The target is the antitoxin component of a toxin-antitoxin system.

Target sequence: MNDIVINKIQSIQRCIERARQEYRSDPDGFAVNHTLQDAAVLNVLRACEQAIDLANHVIHTYKMGIPTASTESFDLLLAKHVIDVALSEKLKQMVHFRNIVIHQYQRMDIEIVTSVIVSGLDDLVQFGDRVKEFIGER

Starting nanobody sequence: QVQLVESGGGLVQPGGSLRLSCAASGFTVSYYLMIWVRQAPGKGPEWIAYIWNDAAFNRDDSTKGRFTISRDNAKNTLYLQMTSLKPEDTALYYCARFDFAEGSLAYRGPGTQVTVSS

Predicted starting complex, target first:
């Protein structure tokens, strides 16, 4: 079943851990340390990309439809009860964050970036858990 | 329609306490990054505190330890508990929703006035 799915879930978890390690290495200095910011944001981007990839893998494997955008992937998973409406909306916010930050995260208020690292990434952990639960019922 | 309505402001003596409320409608408050902002006359807006996935953050050192953000999901309501109030806390306080699709505070309430004075 699901060495591919489990590997993708573990990749998300590793990216989250690395992003948080960068922040935790100097929480008081994070707002002025552009090297730490760049490293943390890179791992956030990778975590988001892996979550999108996981979503699309599940959609393809279980023939849930054809998404036209990354946020639509979560609508398809919601329709098939892989995730609930709360998680679907939160994951879409994370994809929107990823789309903004690819270009210019430094325009975004650093407290917002910090909140994504400290709290927003938990939504990706929850996503992995829901996918694992869905696969285990099959 | 997205709406945010603040309440709980008023006149209070230095050292006093207030709890501000922000009732949300048209969206579920727990799905979004929510922020309390204050603005004193003649000054720019000041982000006080924010909450996401029950992780609360205080941005302003002057209110740290005195102001606490929280959320009641059943009532779809955001709170700001303020203690040890000082005259410099006098301001219009409003809540806002951050929208990552727009990269901004897309929605805010009209605010509630807090006046700290003897």
């Amino acid at each position: 079943m699901n060495d591919i799915v489990i590997n993708k879930i573990q990749s998300i978890q590793r990216c989250i851990e690395r992003a948080r390690q960068e922040y935790r290495s100097d929480p008081d200095g994070f707002a002025v340390n552009h090297t730490l910011q760049d490293a943390a944001v890179l791992n956030v981007l990778r975590a988001c990309e892996q979550a999108i990839d996981l979503a699309n893998h599940v959609i393809h494997t279980y023939k849930m439809g054809i998404p036209t955008a990354s946020t639509e992937s979560f609508d398809l998973l919601l329709a098939k009860h892989v995730i609930d409406v709360a998680l679907s909306e939160k994951l879409k916010q994370m994809v929107h964050f990823r789309n903004i930050v690819i270009h210019q995260y430094q325009r975004m208020d650093i407290e917002i970036v910090t909140s994504v690292i400290v709290s927003g990434l938990d939504d990706l952990v929850q996503f992995g858990d829901r996918v694992k639960e869905f696969i285990g019922e099959r | 329609q997205v709406q945010l309505v603040e309440s709980g402001g008023g006149l209070v003596q230095p050292g006093g306490s207030l709890r501000l409320s922000c009732a949300a409608s048209g969206f579920t408050v727990s799905y979004y990054l929510m922020i309390w902002v204050r603005q004193a006359p003649g000054k720019g807006p000041e982000w006080i505190a924010y909450i996401w996935n029950d992780a609360a953050f205080n941005r302003d050192d002057s209110t740290k330890g005195r102001f606490t953000i929280s959320r009641d999901n059943a009532k779809n309501t955001l709170y700001l508990q303020m203690t040890s109030l000082k005259p410099e806390d006098t301001a219009l306080y409003y809540c806002a929703r951050f929208d990552f699709a727009e990269g901004s505070l897309a929605y805010r309430g009209p605010g509630t006035q807090v006046t700290v004075s003897s």

All structures and binding effects here are computed rather than measured, and may be mistaken.

## Arg59Asp

Binder Arg59, in CDR2 (numbering is sequential along each chain), forms a salt bridge with target Asp109 and rests against Glu111. The Arg59Asp mutant is predicted to bind far less strongly than the parent sequence, the best design so far. The bridge disappears and Asp59 sits near target Glu111, so attraction probably gives way to repulsion. Arg59 stays.

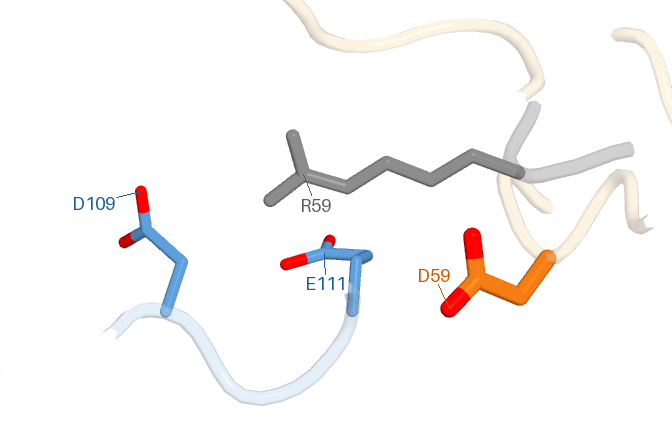
Arg59Asp with target Asp109 and Glu111, showing the old side chain in gray, the new in orange and target residues in blue. Dashes in these pictures mark polar contacts in a single prediction; a bond that most other predictions lack is treated as absent in the text.

## Tyr31Glu/Trp52Asn

In CDR1, Tyr31 touches target Ala86 and Glu89. In CDR2, Trp52 covers target Met94, Ser115, Val116 and Gly120, and its backbone hydrogen-bonds to Ser119. Together, the changes produce much looser predicted binding and are dropped. No reliable pose emerges, and neither change can be blamed alone.

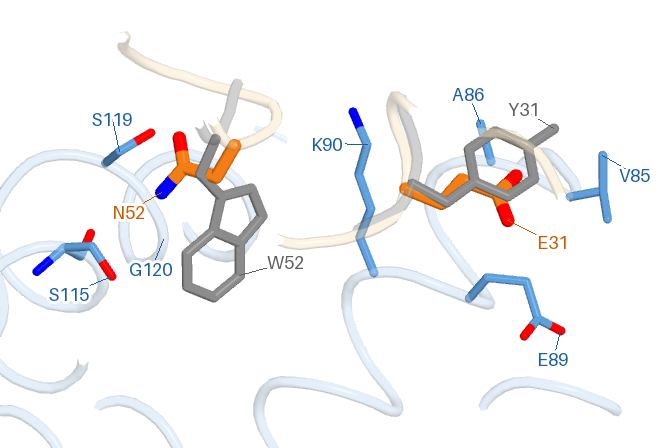
Tyr31Glu/Trp52Asn laid onto the parent's pose, with target Ala86, Glu89, Ser115 and Ser119.

## Phe100Leu

Phe100, in CDR3, nestles among target Gln93, His96, Phe97, Met108, Ile112 and Val116. The predicted binding outlook for Phe100Leu is strongly negative, so phenylalanine stays. The mutant cannot be placed with confidence. Leucine is hydrophobic too, but probably cannot fill this site as the broad ring does.

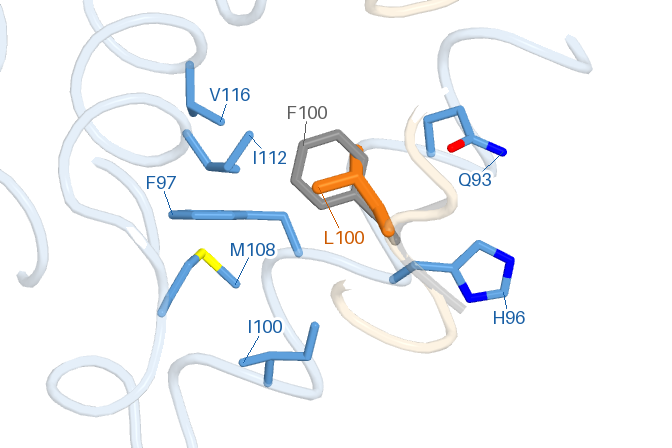
Phe100Leu with target residues including Gln93, His96, Phe97 and Ile112.

## Gly103Asn

Gly103, in CDR3, only grazes target Ile100. Gly103Asn seems to help predicted binding and joins the parent sequence. Asn103 lies against target Ile100 and Met108, so the gain plausibly comes from reaching surface that glycine, with no side chain, leaves uncovered.

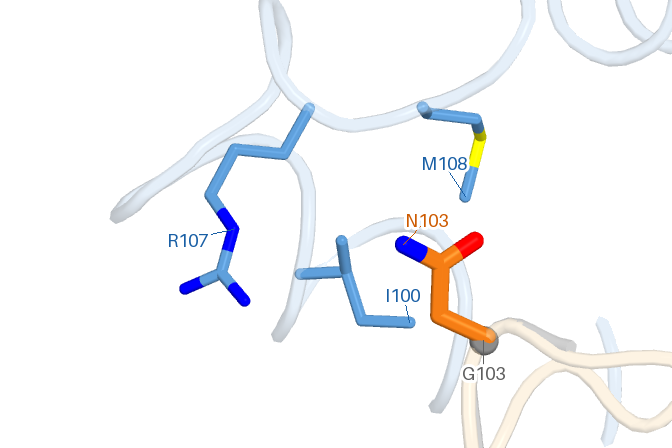
Gly103Asn with target Ile100, Arg107 and Met108.

## Phe98Val

Phe98, in CDR3, leans on target Ile112. With Phe98Val in place, modelled binding is far weaker than for the parent sequence, which keeps Phe98. Valine just brushes target Gln93 and Ile112 and is probably too short. New contacts elsewhere, including a salt bridge from binder Arg59 to target Glu111, do not compensate.

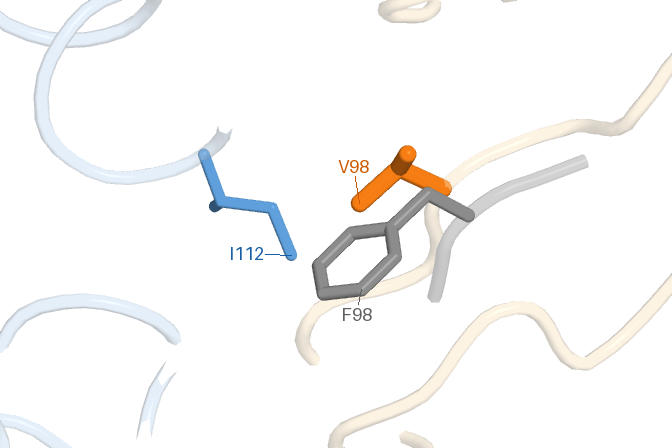
Phe98Val with target Ile112.

## Asn53Leu

Asn53, in CDR2, hydrogen-bonds to target Lys90, Asp123 and the backbone of Ser119. The interface after Asn53Leu is predicted to be much less stable, so Asn53 stays. Leucine touches target Lys90, Ser119 and Gly120, but its side chain cannot form hydrogen bonds, which likely explains the loss despite its similar size.

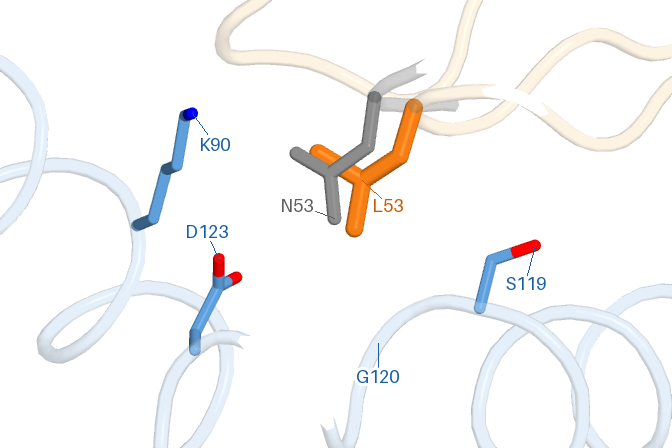
Asn53Leu with target Lys90, Ser119, Gly120 and Asp123.

## Tyr31Arg/Phe100His

Binder Tyr31 meets target Ala86 and Glu89, while binder Phe100 fills the site around target Phe97. This mutant is predicted to bind far less strongly than the parent sequence and is set aside. Its pose is uncertain. Polar histidine may suit that largely hydrophobic site poorly, though the arginine could also contribute.

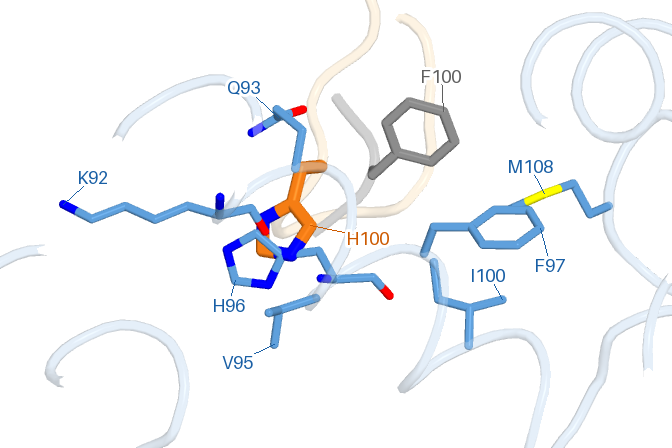
Phe100His laid onto the parent's pose, with target Gln93, His96, Phe97 and Met108.

## Tyr50Leu/Trp52Tyr

In CDR2, Tyr50 contacts target Glu111, and Trp52 spans target Met94, Ser115, Val116 and Gly120. The pair produces tighter computed binding, and both changes enter the parent sequence. Leu50 skims target Glu111, Ile112 and Ser115, while Tyr52 keeps the tryptophan's contacts except Met94. Smaller side chains may fit this target helix more easily, but the contacts do not explain the gain or show which change supplies it.

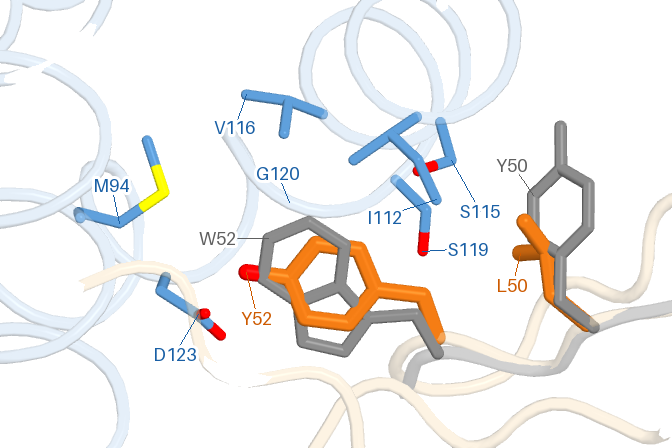
Tyr50Leu/Trp52Tyr with target residues including Met94, Ile112, Ser115 and Val116.

## Ala106Gly

Ala106, in CDR3, has no lasting contact with the target. The predicted binding outlook for Ala106Gly is about neutral, and the parent sequence keeps alanine. Glycine makes no steady contact either, so the missing methyl group probably matters little.

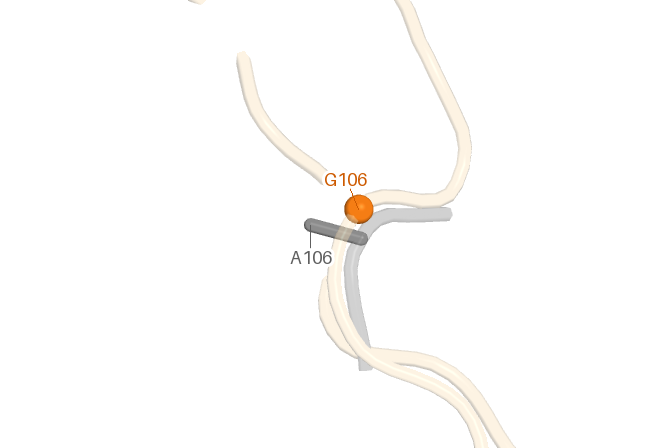
Ala106Gly, with no target residue near enough to draw.

## Tyr31Asp/Tyr52Met

Binder Tyr31 touches target Ala86 and Glu89, and here its backbone hydrogen-bonds to Gln93. Binder Tyr52 lies on target Ser115, Val116 and Gly120. The pair seems to hurt predicted binding and is dropped. Met52 preserves the tyrosine's contacts, whereas Asp31 touches target Ala86 and Lys90 but loses Glu89 and Gln93. That points toward position 31 without isolating it.

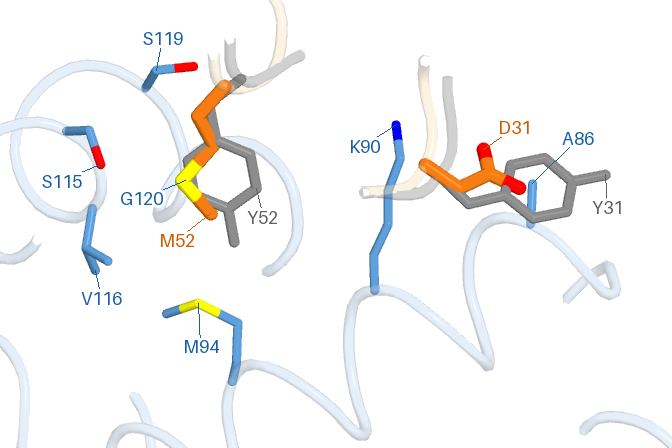
Tyr31Asp/Tyr52Met with target residues including Ala86, Lys90, Ser115 and Val116.

## Phe100Leu in the current parent

Binder Phe100 still contacts target Gln93, His96, Phe97, Met108, Ile112 and Val116. With leucine in its place, expected binding is far weaker than for the parent sequence, which stays unchanged. Leu100 retains only target Gln93, supporting the idea that the ring is needed to reach the hydrophobic residues.

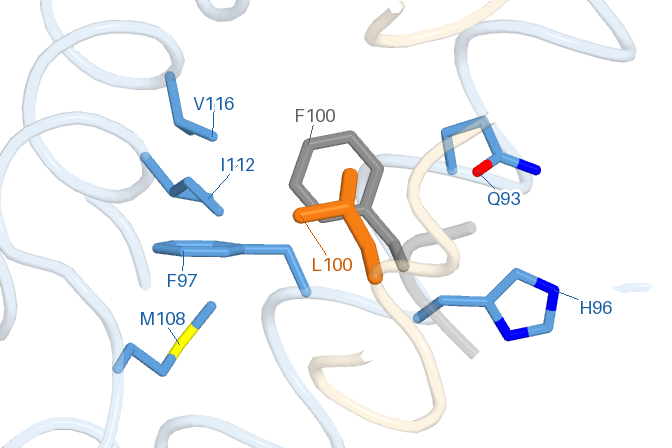
Phe100Leu with target Gln93, His96, Phe97, Met108, Ile112 and Val116.

## Ser30Trp/Phe100Ser

Ser30, in CDR1, scarcely reaches target Lys90, while binder Phe100 sits against target Phe97 and its neighbors. The modelled interface after both changes is much less stable, and neither is kept. No dependable pose emerges. Losing the phenyl ring is a likely cause, but the tryptophan's effect cannot be separated.

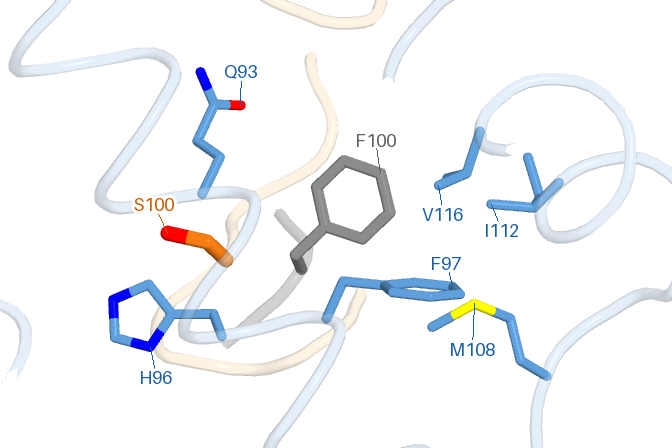
Phe100Ser laid onto the parent's pose, with target His96, Phe97, Met108 and Ile112.

## Leu33Glu

Leu33, in CDR1, rests on target Ile112. The Leu33Glu mutant is predicted to bind less strongly than the parent sequence, so leucine stays. Glu33 hydrogen-bonds to target Ser115, and binder Tyr52 trades target Ser115 and Val116 for Asp123. The new polar contacts probably fail to repay the lost packing and the cost of partly burying a charge.

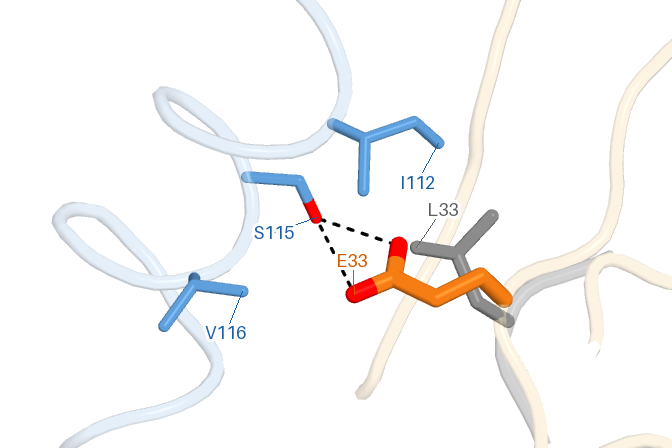
Leu33Glu with target Ile112, Ser115 and Val116.

## Phe100Ser

Binder Phe100, whose ring reaches from target Phe97 across to Ile112 and Val116, now becomes serine with no accompanying change. This produces far looser predicted binding and is not kept. The pose is unresolved, but a small polar side chain presumably leaves the site empty. Phe100Ser is thus enough for a large loss without Ser30Trp.

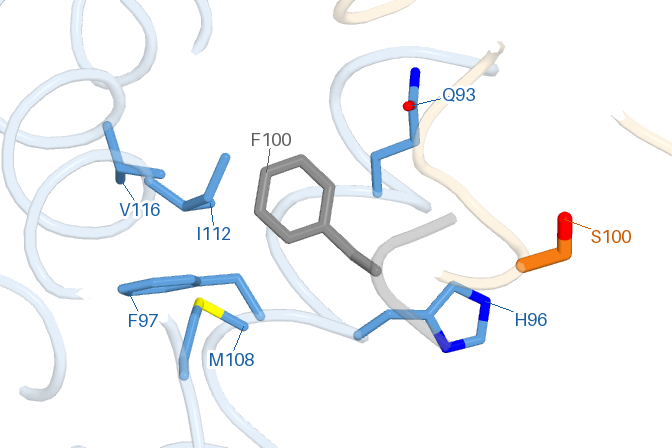
Phe100Ser laid onto the parent's pose, with target Gln93, Phe97, Ile112 and Val116.

## Tyr52Asn

Binder Tyr52 touches target Ser115, Val116 and Gly120, and its backbone hydrogen-bonds to Ser119. The predicted binding outlook for Tyr52Asn is positive, and it joins the parent sequence. Asn52 keeps the backbone bond and adds a hydrogen bond to target Ser115, which may outweigh the lost ring contacts. This casts suspicion on Tyr31Glu in the earlier Tyr31Glu/Trp52Asn mutant, although binder positions 50 and 103 also differ there.

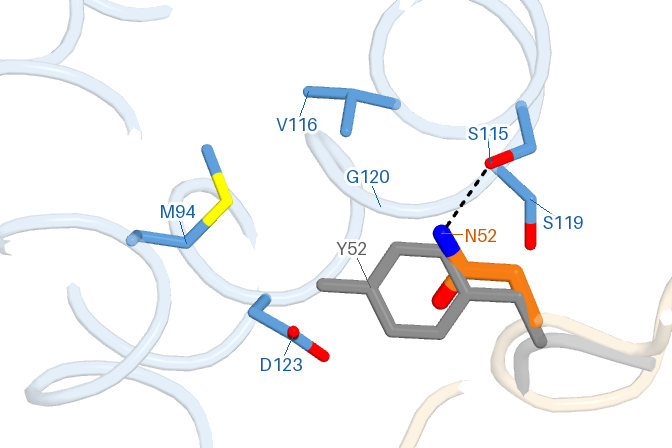
Tyr52Asn with target residues including Ser115, Val116, Ser119 and Gly120.

## Asn52Ser/Asn53Glu

Binder Asn52 hydrogen-bonds to target Ser115 and Ser119, and binder Asn53 to target Lys90, Ser119 and Asp123. The interface after Asn52Ser/Asn53Glu is predicted to be far less stable, so both asparagines stay. Without a trustworthy pose, the cause is uncertain: serine may be too short, or glutamate may be repelled by target Asp123.

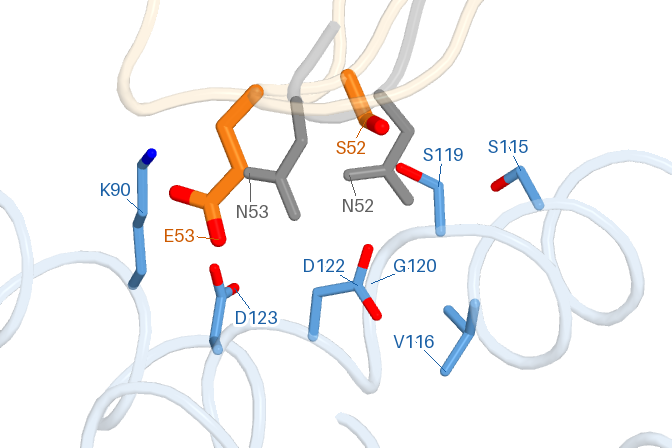
Asn52Ser/Asn53Glu laid onto the parent's pose, with target Lys90, Ser115, Ser119 and Asp123.

## The design and its target

The best design in the series carries Tyr50Leu/Trp52Asn/Gly103Asn and is predicted to bind far more strongly than the start.

Final sequence: QVQLVESGGGLVQPGGSLRLSCAASGFTVSYYLMIWVRQAPGKGPEWIALINNDAAFNRDDSTKGRFTISRDNAKNTLYLQMTSLKPEDTALYYCARFDFAENSLAYRGPGTQVTVSS

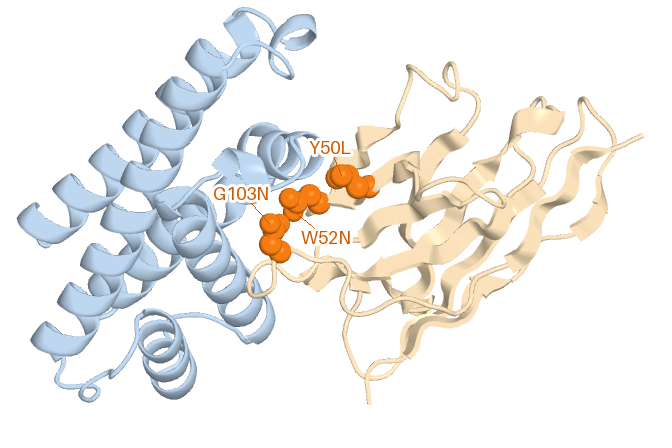
The whole final complex, with the target pale blue, the binder pale orange and side chains that differ from the start as orange spheres.

The predictions favor a hydrophobic center on this mostly helical site. Binder Phe100 fills the space among target Phe97, Met108, Ile112 and Val116, while binder Phe98 and Leu33 also cover target Ile112.

Around that center, they favor well-placed polar side chains on the binder: Asn52 for target Ser115, Asn53 for target Lys90, Ser119 and Asp123, and Asn103, which in the final model touches target Met108 and hydrogen-bonds to the Arg107 backbone. Binder Leu50 and Tyr31 are reasonable choices, though neither is tested alone.

They disfavor shrinking either phenylalanine, making binder position 53 hydrophobic, or placing an acid at binder position 33, beside target Ile112, or at 59, near target Asp109 and Glu111.